The target is a helix-turn-helix type 11 domain-containing protein.

Target sequence: MFLPVNEKQFGFWKMRRTGMTNISIANLLGITRQGVSQALRAMDEKIESSLREMAQSNKIQIEKIDVEKGVLFGRSVPFQTNAYVFVSEKHGMQVWYEHDGDCGSCDEYTKCIEFIWDFASELGIKIEKTADPTKMAEELLAKIRGLSG

Starting binder sequence: GKAFFFFNFVSPPLLRRFLREEKDEEKIEERVREFEEDFQWNLRLTRHHPEFFQLVQDMLEEFRRIVRGR

The predicted pose of the binder on its target:
């Protein structure tokens, strides 16, 4: 993992990312709720900072940040298209750009499906696995937005 | 129609922090190779889209400059 984060605190953050409450995390690990809350606040600050830094480096105007899911929604200034920044435990920091094209004819579509599938799994979000990366990404992003309310 | 590019790469600030904090030279070399492979994949992905290809090229050049200057 390429985030400069405390492994223990990141572990708590990942559990909450999938929907666990602070009480549930505390009970599971045999520690205090205050300890979980403090670790999550510290981790939330690092995750948000990393998302904002990546957006700035890529000239992405920020529309919304969901720190609990590790997702930033934005707009690419140079390309005038929607862009997204997020934290994948397996794949690191990723930037997704919408563009005018056809994913169905792309030689690399299998790896794109893997990125989408793995991120959905990390979030605990069910999506339909298909051979169409665009449809998978659109379903995932719609579900993330619906839960980020 | 609508499509997505999925870039997997490291930002300059994160790269500089990793290079500063990691003590094990063998781990540094391994991770740098993995980052390079990600950039190469991003180049293949964007080879028919000149603006995105140029973005990846610029990022790869900065990545290499940072690695050389460590």
């Amino acid at each position: 993992m390429f985030l400069p984060v405390n492994e223990k605190q990141f572990g708590f953050w990942k559990m909450r990312r999938t929907g666990m409450t602070n009480i549930s995390i505390a009970n599971l690990l045999g520690i205090t709720r205050q300890g979980v809350s403090q670790a999550l606040r510290a981790m939330d600050e690092k995750i948000e900072s990393s998302l904002r830094e990546m957006a700035q480096s890529n000239k992405i105007q920020i529309e919304k940040i969901d720190v609990e899911k590790g997702v930033l929604f934005g707009r690419s200034v140079p390309f005038q298209t929607n862009a997204y920044v997020f934290v994948s435990e397996k794949h690191g920091m990723q930037v997704w750009y919408e563009h005018d094209g056809d994913c169905g004819s792309c030689d690399e579509y299998t790896k794109c499906i893997e990125f989408i599938w793995d991120f959905a799994s990390e979030l605990g979000i069910k999506i339909e696995k298909t051979a169409d990366p665009t449809k998978m990404a659109e379903e995932l992003l719609a579900k993330i937005r619906g839960l980020s309310g | 129609g609508k499509a997505f590019f999925f870039f997997n790469f490291v930002s300059p600030p994160l790269l500089r922090r990793f290079l500063r904090e990691e003590k094990d030279e063998e781990k540094i070399e391994e991770r740098v190779r993995e980052f390079e492979e990600d950039f190469q994949w991003n180049l293949r992905l964007t080879r028919h889209h000149p603006e995105f290809f140029q973005l990846v090229q610029d990022m790869l050049e900065e990545f290499r400059r940072i690695v050389r200057g460590r």

All structures and binding effects described here are computed predictions, and none has been measured.

## Mutant 1: Phe6→Ile

The binder swap Phe6→Ile is strongly favored by the calculation, and the mutant becomes the incumbent. On the binder's strand, Phe6 lies against target Trp96, Cys112, Phe115, Ile116 and Ala137. Isoleucine keeps all of these except Ala137, while binder Trp41 loses a hydrogen bond to target Glu108. A smaller, β-branched side chain may fit this hydrophobic pocket more comfortably, and it is well suited to a strand.

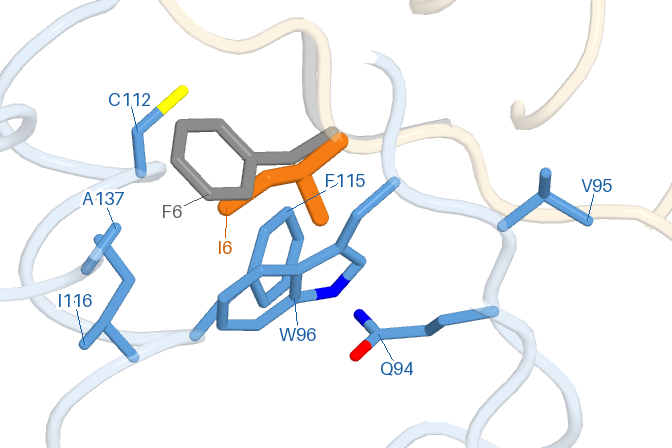
Phe6→Ile, with the old side chain in gray, the new one in orange, and target residues including Trp96, Cys112, Phe115 and Ile116 in blue. Here and below, any dashes link polar atoms that lie close in one sampled model; the text counts only contacts that most of the models share.

## Mutant 2: Phe7→Trp

With Phe7→Trp, predicted affinity is much lower, so the incumbent stands. Both residues make a backbone hydrogen bond with target Val95 and rest against target Tyr97, but binder His49 loses contact with target His99. The larger indole may crowd its neighbors without reaching any new target surface.

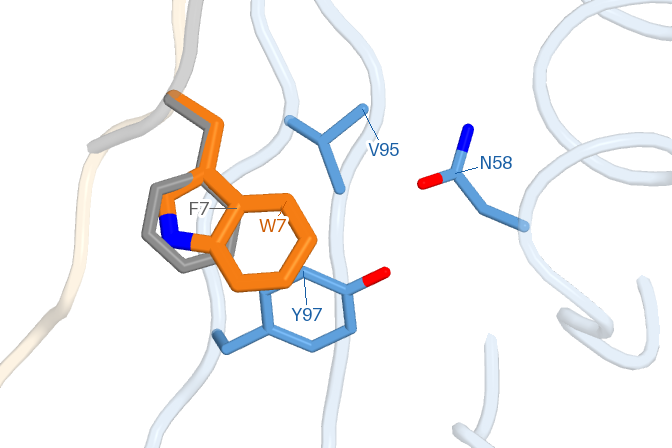
Phe7→Trp beside target Asn58, Val95 and Tyr97.

## Mutant 3: Arg44→Met

Arg44→Met leaves predicted affinity about the same and is not kept. Arg44, on the binder's second helix, forms a salt bridge with target Glu108, which methionine only grazes. Binder Trp41 also slips from target Cys112 and Phe115, and binder His49 from target His99. These losses cost little, suggesting that the salt bridge is dispensable.

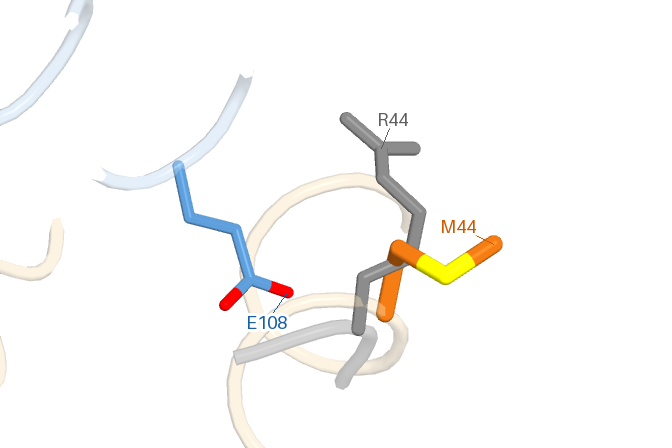
Arg44→Met next to target Glu108.

## Mutant 4: Lys2→Glu + Ile6→Val

Lys2→Glu + Ile6→Val is expected to hurt considerably, and neither swap is retained. Near the start of the binder's strand, Lys2 forms salt bridges with target Glu98 and Glu138. Glutamate forfeits them and brings a negative charge close to target Glu98 and Asp100, while binder Gly1 loses its hydrogen bonds to target Asp100 and Gly101. Valine touches target Gln94 but no longer reaches Cys112 or Ile116. Charge repulsion and a less well filled pocket are both plausible causes, which this mutant cannot separate.

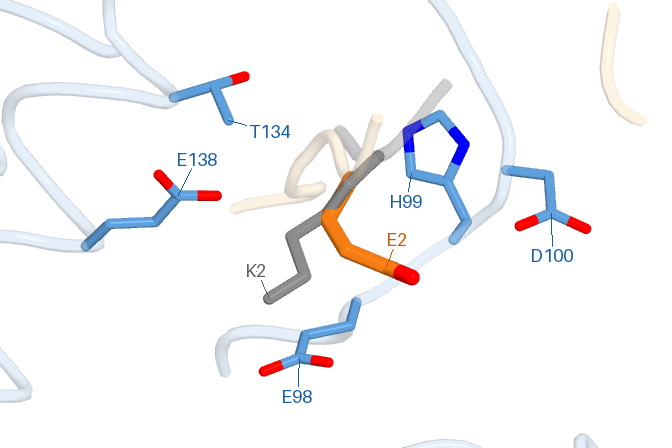
Lys2→Glu among target Glu98, Asp100, Thr134 and Glu138.

## Mutant 5: Glu51→Phe

The calculation strongly disfavors Glu51→Phe, and glutamate stays. This position on the binder's third helix touches target Phe79 with either side chain. Pairing aromatic rings might seem attractive, and the contacts do not explain the decline.

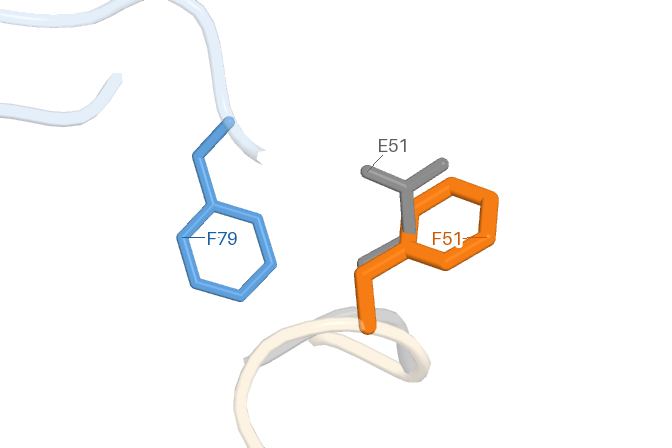
Glu51→Phe alongside target Phe79.

## Mutant 6: Ala3→Ser + Asn8→Pro

Predicted affinity is lower for Ala3→Ser + Asn8→Pro, leaving the incumbent in place. Serine preserves alanine's backbone pairing with target His99 but loses contact with target Gly101. At binder position 8, a hydrogen bond to target Gln94 gives way to contact with Phe115. Elsewhere, binder Gly1 loses its bond to target Asp100, although binder Leu14 meets target Ser50 and binder Trp41 regains its bond to target Glu108. Proline often distorts strands, but either swap could be responsible.

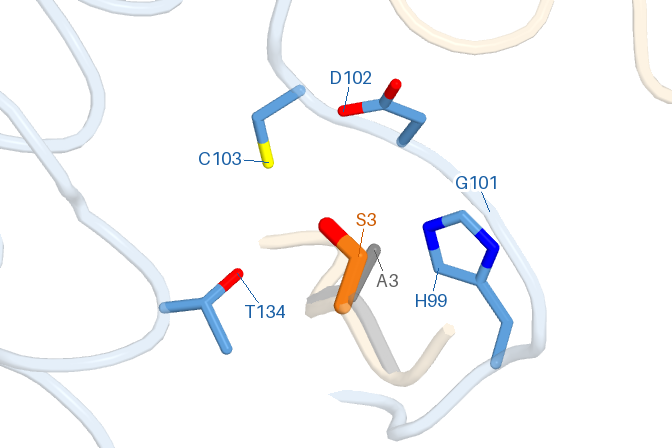
Ala3→Ser near target His99, Gly101, Asp102 and Cys103.

## Mutant 7: Trp41→Tyr

The calculation is essentially indifferent to Trp41→Tyr, so tryptophan remains. From the binder's second helix, Trp41 covers target Glu108, Lys111, Cys112 and Phe115. Tyrosine gives up only Cys112, which suggests that a smaller aromatic ring serves this surface about as well.

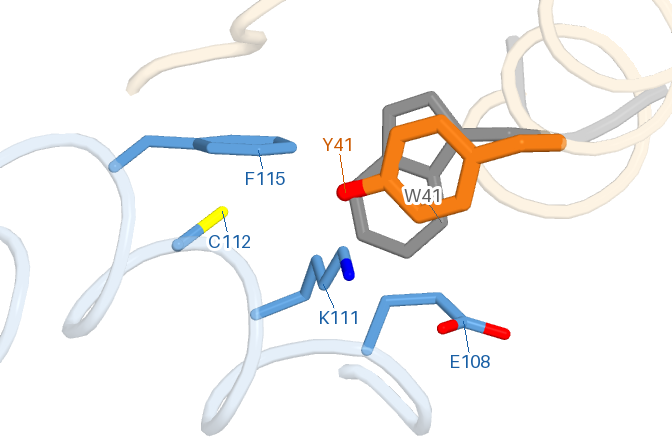
Trp41→Tyr with target Glu108, Lys111, Cys112 and Phe115.

## Mutant 8: Phe4→Tyr

Phe4→Tyr is expected neither to help nor to hurt, and is not adopted. Either ring extends from the binder's strand onto target Glu98, Thr134, Ala137, Glu138 and Leu141, though in the mutant binder Lys2 no longer nestles against target Glu138. This partly polar site probably accommodates the hydroxyl without rewarding it.

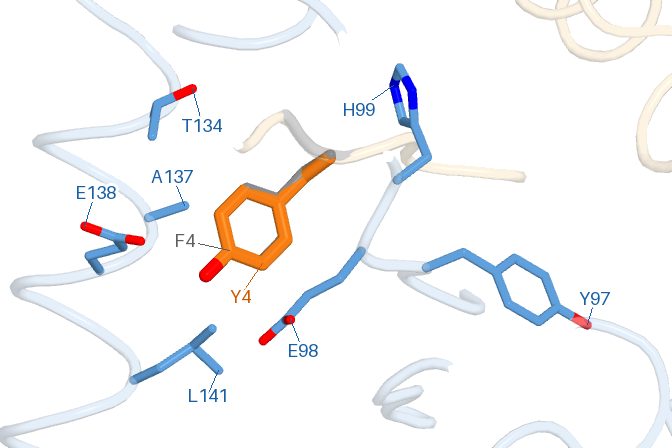
Phe4→Tyr amid target Glu98, Thr134, Ala137, Glu138 and Leu141.

## Mutant 9: Ile6→Val

On its own, Ile6→Val is disfavored by the calculation, and isoleucine is retained. Shorter by one carbon, valine still touches target Trp96 and Phe115 but falls short of Cys112 and Ile116, presumably leaving some space unfilled. The decline is milder than in mutant 4, implying that Lys2→Glu adds a penalty there.

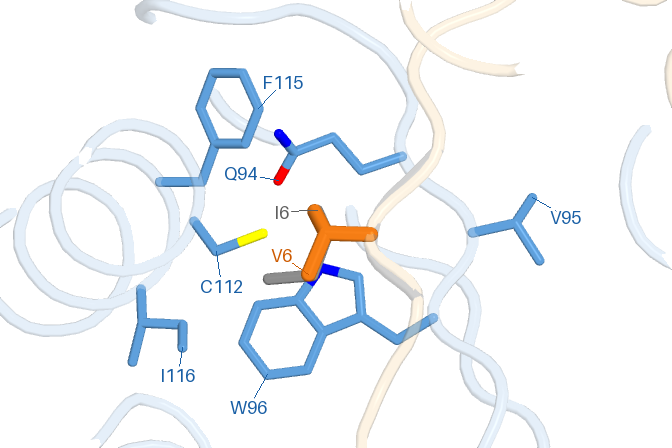
Ile6→Val with target Trp96, Cys112, Phe115 and Ile116.

## Mutant 10: Phe7→Leu

Predicted affinity is much higher with Phe7→Leu, which joins Ile6 in a new incumbent. Leucine maintains the backbone bond to target Val95 and the contact with target Tyr97, while binder Val10 parts from target Phe2. The contacts alone do not account for the gain. However, leucine outperforms phenylalanine, which outperforms tryptophan, an order consistent with limited room at this strand position.

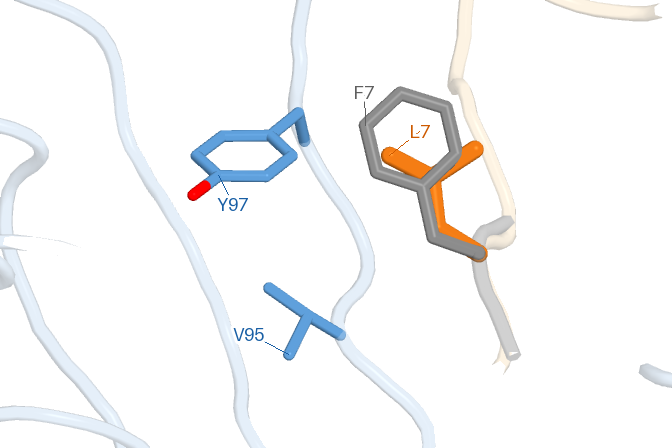
Phe7→Leu beside target Val95 and Tyr97.

## Mutant 11: Phe9→Tyr

Phe9→Tyr is heavily disfavored by the calculation and is set aside. At the end of the binder's strand, Phe9 sits against target Met54 and Val95 and pairs with the backbone of target Met93. Tyrosine keeps these interactions and also touches target Asn58. No lost contact explains the result, but placing a hydroxyl in largely nonpolar surroundings may be costly.

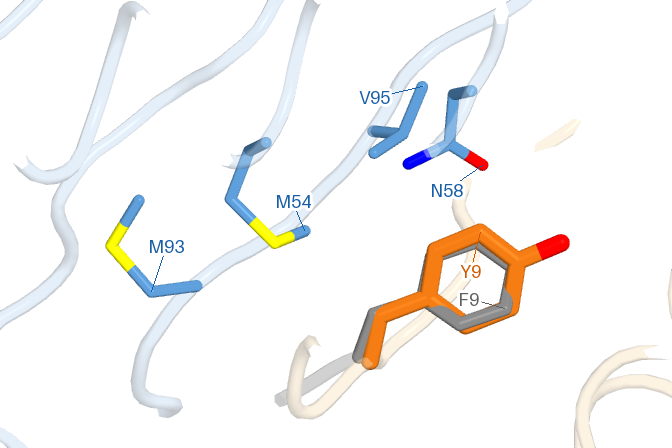
Phe9→Tyr among target Met54, Asn58, Met93 and Val95.

## Mutant 12: Phe5→Trp + Phe9→Tyr

For Phe5→Trp + Phe9→Tyr, predicted affinity is far lower than for the incumbent, which is kept. Both strand positions hold their earlier contacts and add hydrogen bonds, tryptophan to target His99 and tyrosine to target Asn58. Binder Leu14 also reaches target Ser50, but binder Phe52 and Leu55 separate from target His99 and Tyr97, respectively. Since Phe9→Tyr is strongly disfavored alone, tryptophan's own effect is unclear; the added bonds do not rescue the pair.

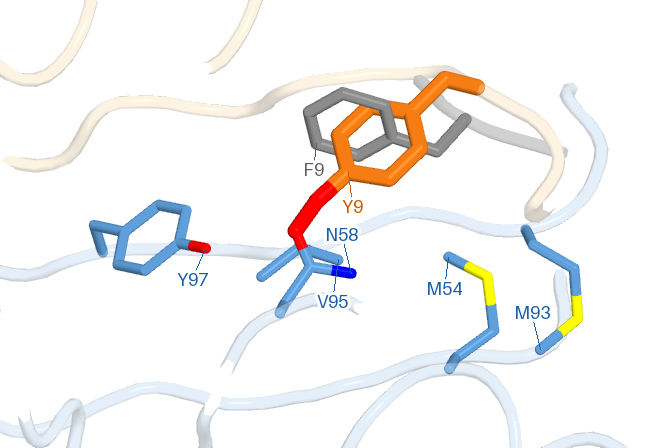
The Phe9→Tyr swap of this pair, with target Met54, Asn58, Met93, Val95 and Tyr97.

## Mutant 13: Phe5→Lys

Phe5→Lys is expected to hurt and is not carried forward. Like phenylalanine, lysine pairs with the backbone of target Tyr97 and leans on target His99. The unchanged contacts offer no explanation, although a flexible, charged chain may cover the histidine less effectively than a flat ring.

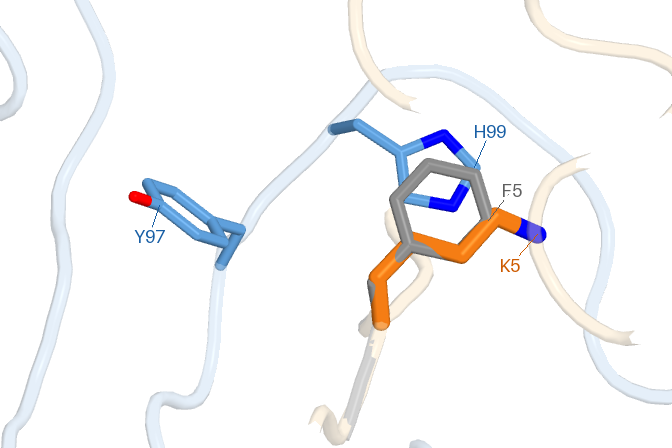
Phe5→Lys next to target Tyr97 and His99.

## Mutant 14: Phe52→Glu

Phe52→Glu lowers predicted affinity sharply, so the incumbent holds. From the binder's third helix, Phe52 meets the rings of target Phe79, Tyr97 and His99, whereas glutamate reaches only Phe79. Target Tyr97 also loses binder Leu55, though it gains binder Phe5. A carboxylate is probably a poor substitute for a ring within this aromatic cluster.

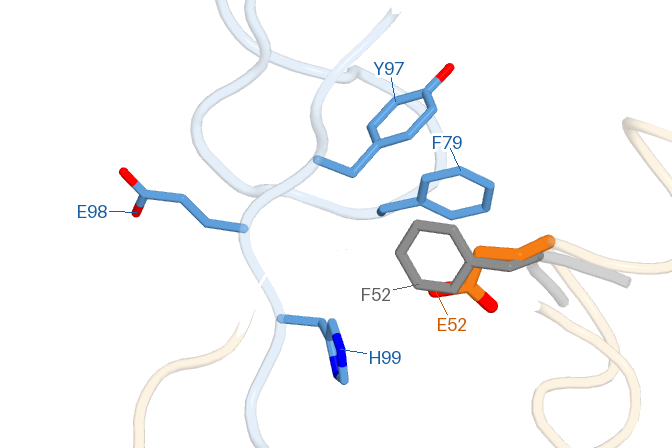
Phe52→Glu with target Phe79, Tyr97, Glu98 and His99.

## Mutant 15: Phe9→Met + Ser11→Tyr

The calculation strongly disfavors Phe9→Met + Ser11→Tyr, and both swaps are dropped. Methionine preserves phenylalanine's interactions with target Met54, Met93 and Val95. In the following binder loop, Ser11 only skims the target, whereas tyrosine lies across target Pro4, Glu53, Met54 and Met93 and hydrogen-bonds to Glu53. Meanwhile, binder Lys2 loses its salt bridge to target Glu98, and binder Pro13 and Met59 leave target Glu53 and Asn58, respectively. The cost may come from the missing ring, the bulkier loop or both.

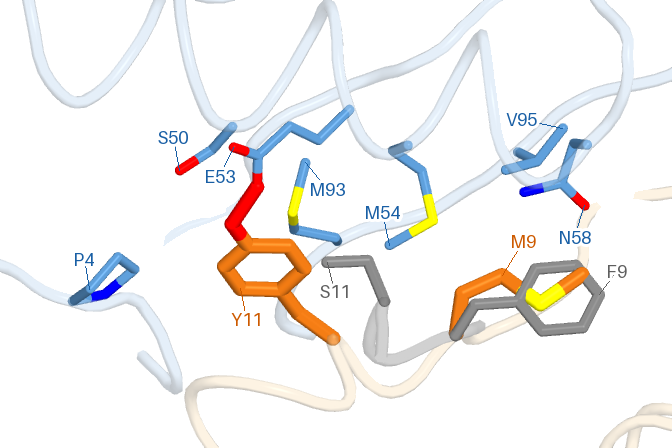
Phe9→Met + Ser11→Tyr near target Pro4, Glu53, Met54, Met93 and Val95.

## Mutant 16: Ile6→Val

Now made alongside binder Leu7, Ile6→Val has no appreciable effect on predicted affinity, and the incumbent keeps isoleucine. Valine again touches target Trp96 and Phe115 while missing Cys112 and Ile116, but this time binder Leu45 reaches target Cys112. That contact may compensate, which would explain the difference from mutant 9 and suggests that a swap's effect depends on its neighbors.

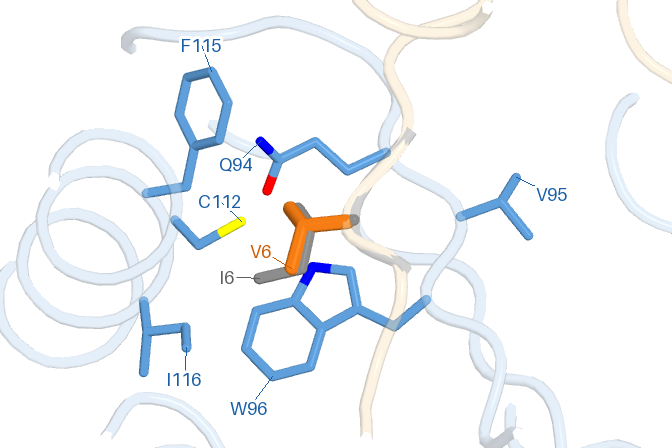
Ile6→Val in the Leu7 binder, with target Trp96, Cys112, Phe115 and Ile116.

## Mutant 17: Glu21→Gly + Leu55→His

Glu21→Gly + Leu55→His is expected to help, and both swaps enter the incumbent. Position 21, on the binder's first helix, makes no lasting target contact with either residue. On the third helix, Leu55 touches target Phe79 and Tyr97; histidine keeps Phe79 and trades Tyr97 for contact and a hydrogen bond with target Asn58. Binder Met59 shifts from target Asn58 to Ser57. The new polar pairing is a plausible source of the gain, but neither swap is tested alone.

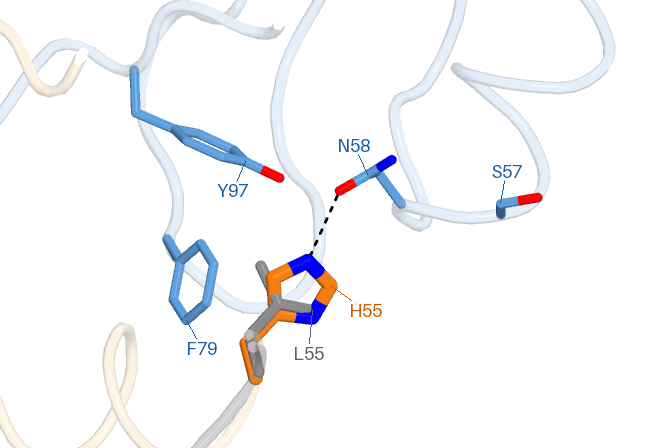
Leu55→His among target Ser57, Asn58, Phe79 and Tyr97.

## The resulting design and the target's preferences

The best design overall carries Phe6→Ile + Phe7→Leu + Glu21→Gly + Leu55→His. Its predicted affinity is much higher than that of the starting binder, and its interface is modelled with confidence.

Final binder sequence: GKAFFILNFVSPPLLRRFLRGEKDEEKIEERVREFEEDFQWNLRLTRHHPEFFQHVQDMLEEFRRIVRGR

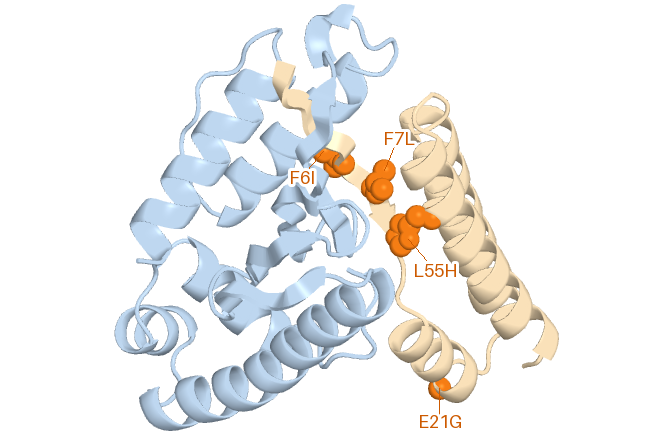
The final complex, with the target in pale blue, the binder in pale orange, and side chains that differ from the start as orange spheres.

The predictions favor a binder whose strand pairs with the backbone of target Met93, Val95, Tyr97, His99 and Gly101, with side chains closely matched to the available space. The largest gains come from medium-sized aliphatic residues: isoleucine at binder position 6, in the pocket around target Trp96 and Phe115, and leucine at position 7, against target Tyr97. Valine at position 6 keeps pace only in the Leu7 background. Among the residues tried, phenylalanine is preferred at binder positions 5, 9 and 52.

Around this core, the calculation favors lysine at binder position 2, facing the target's acidic Glu98 and Glu138. It also favors binder His55 beside target Asn58, at least together with binder Gly21. Binder positions 4 and 41 accept tyrosine in place of their original rings, and position 44 can do without its salt bridge.

The predictions argue against aromatic bulk at binder positions 6 and 7, tyrosine at 9, lysine at 5, glutamate at 2 or 52, and phenylalanine at 51. Ala3→Ser + Asn8→Pro and Phe9→Met + Ser11→Tyr are disfavored as pairs. Added contacts or hydrogen bonds do not reliably raise predicted affinity, which appears to depend more on giving each site a side chain of suitable size and polarity.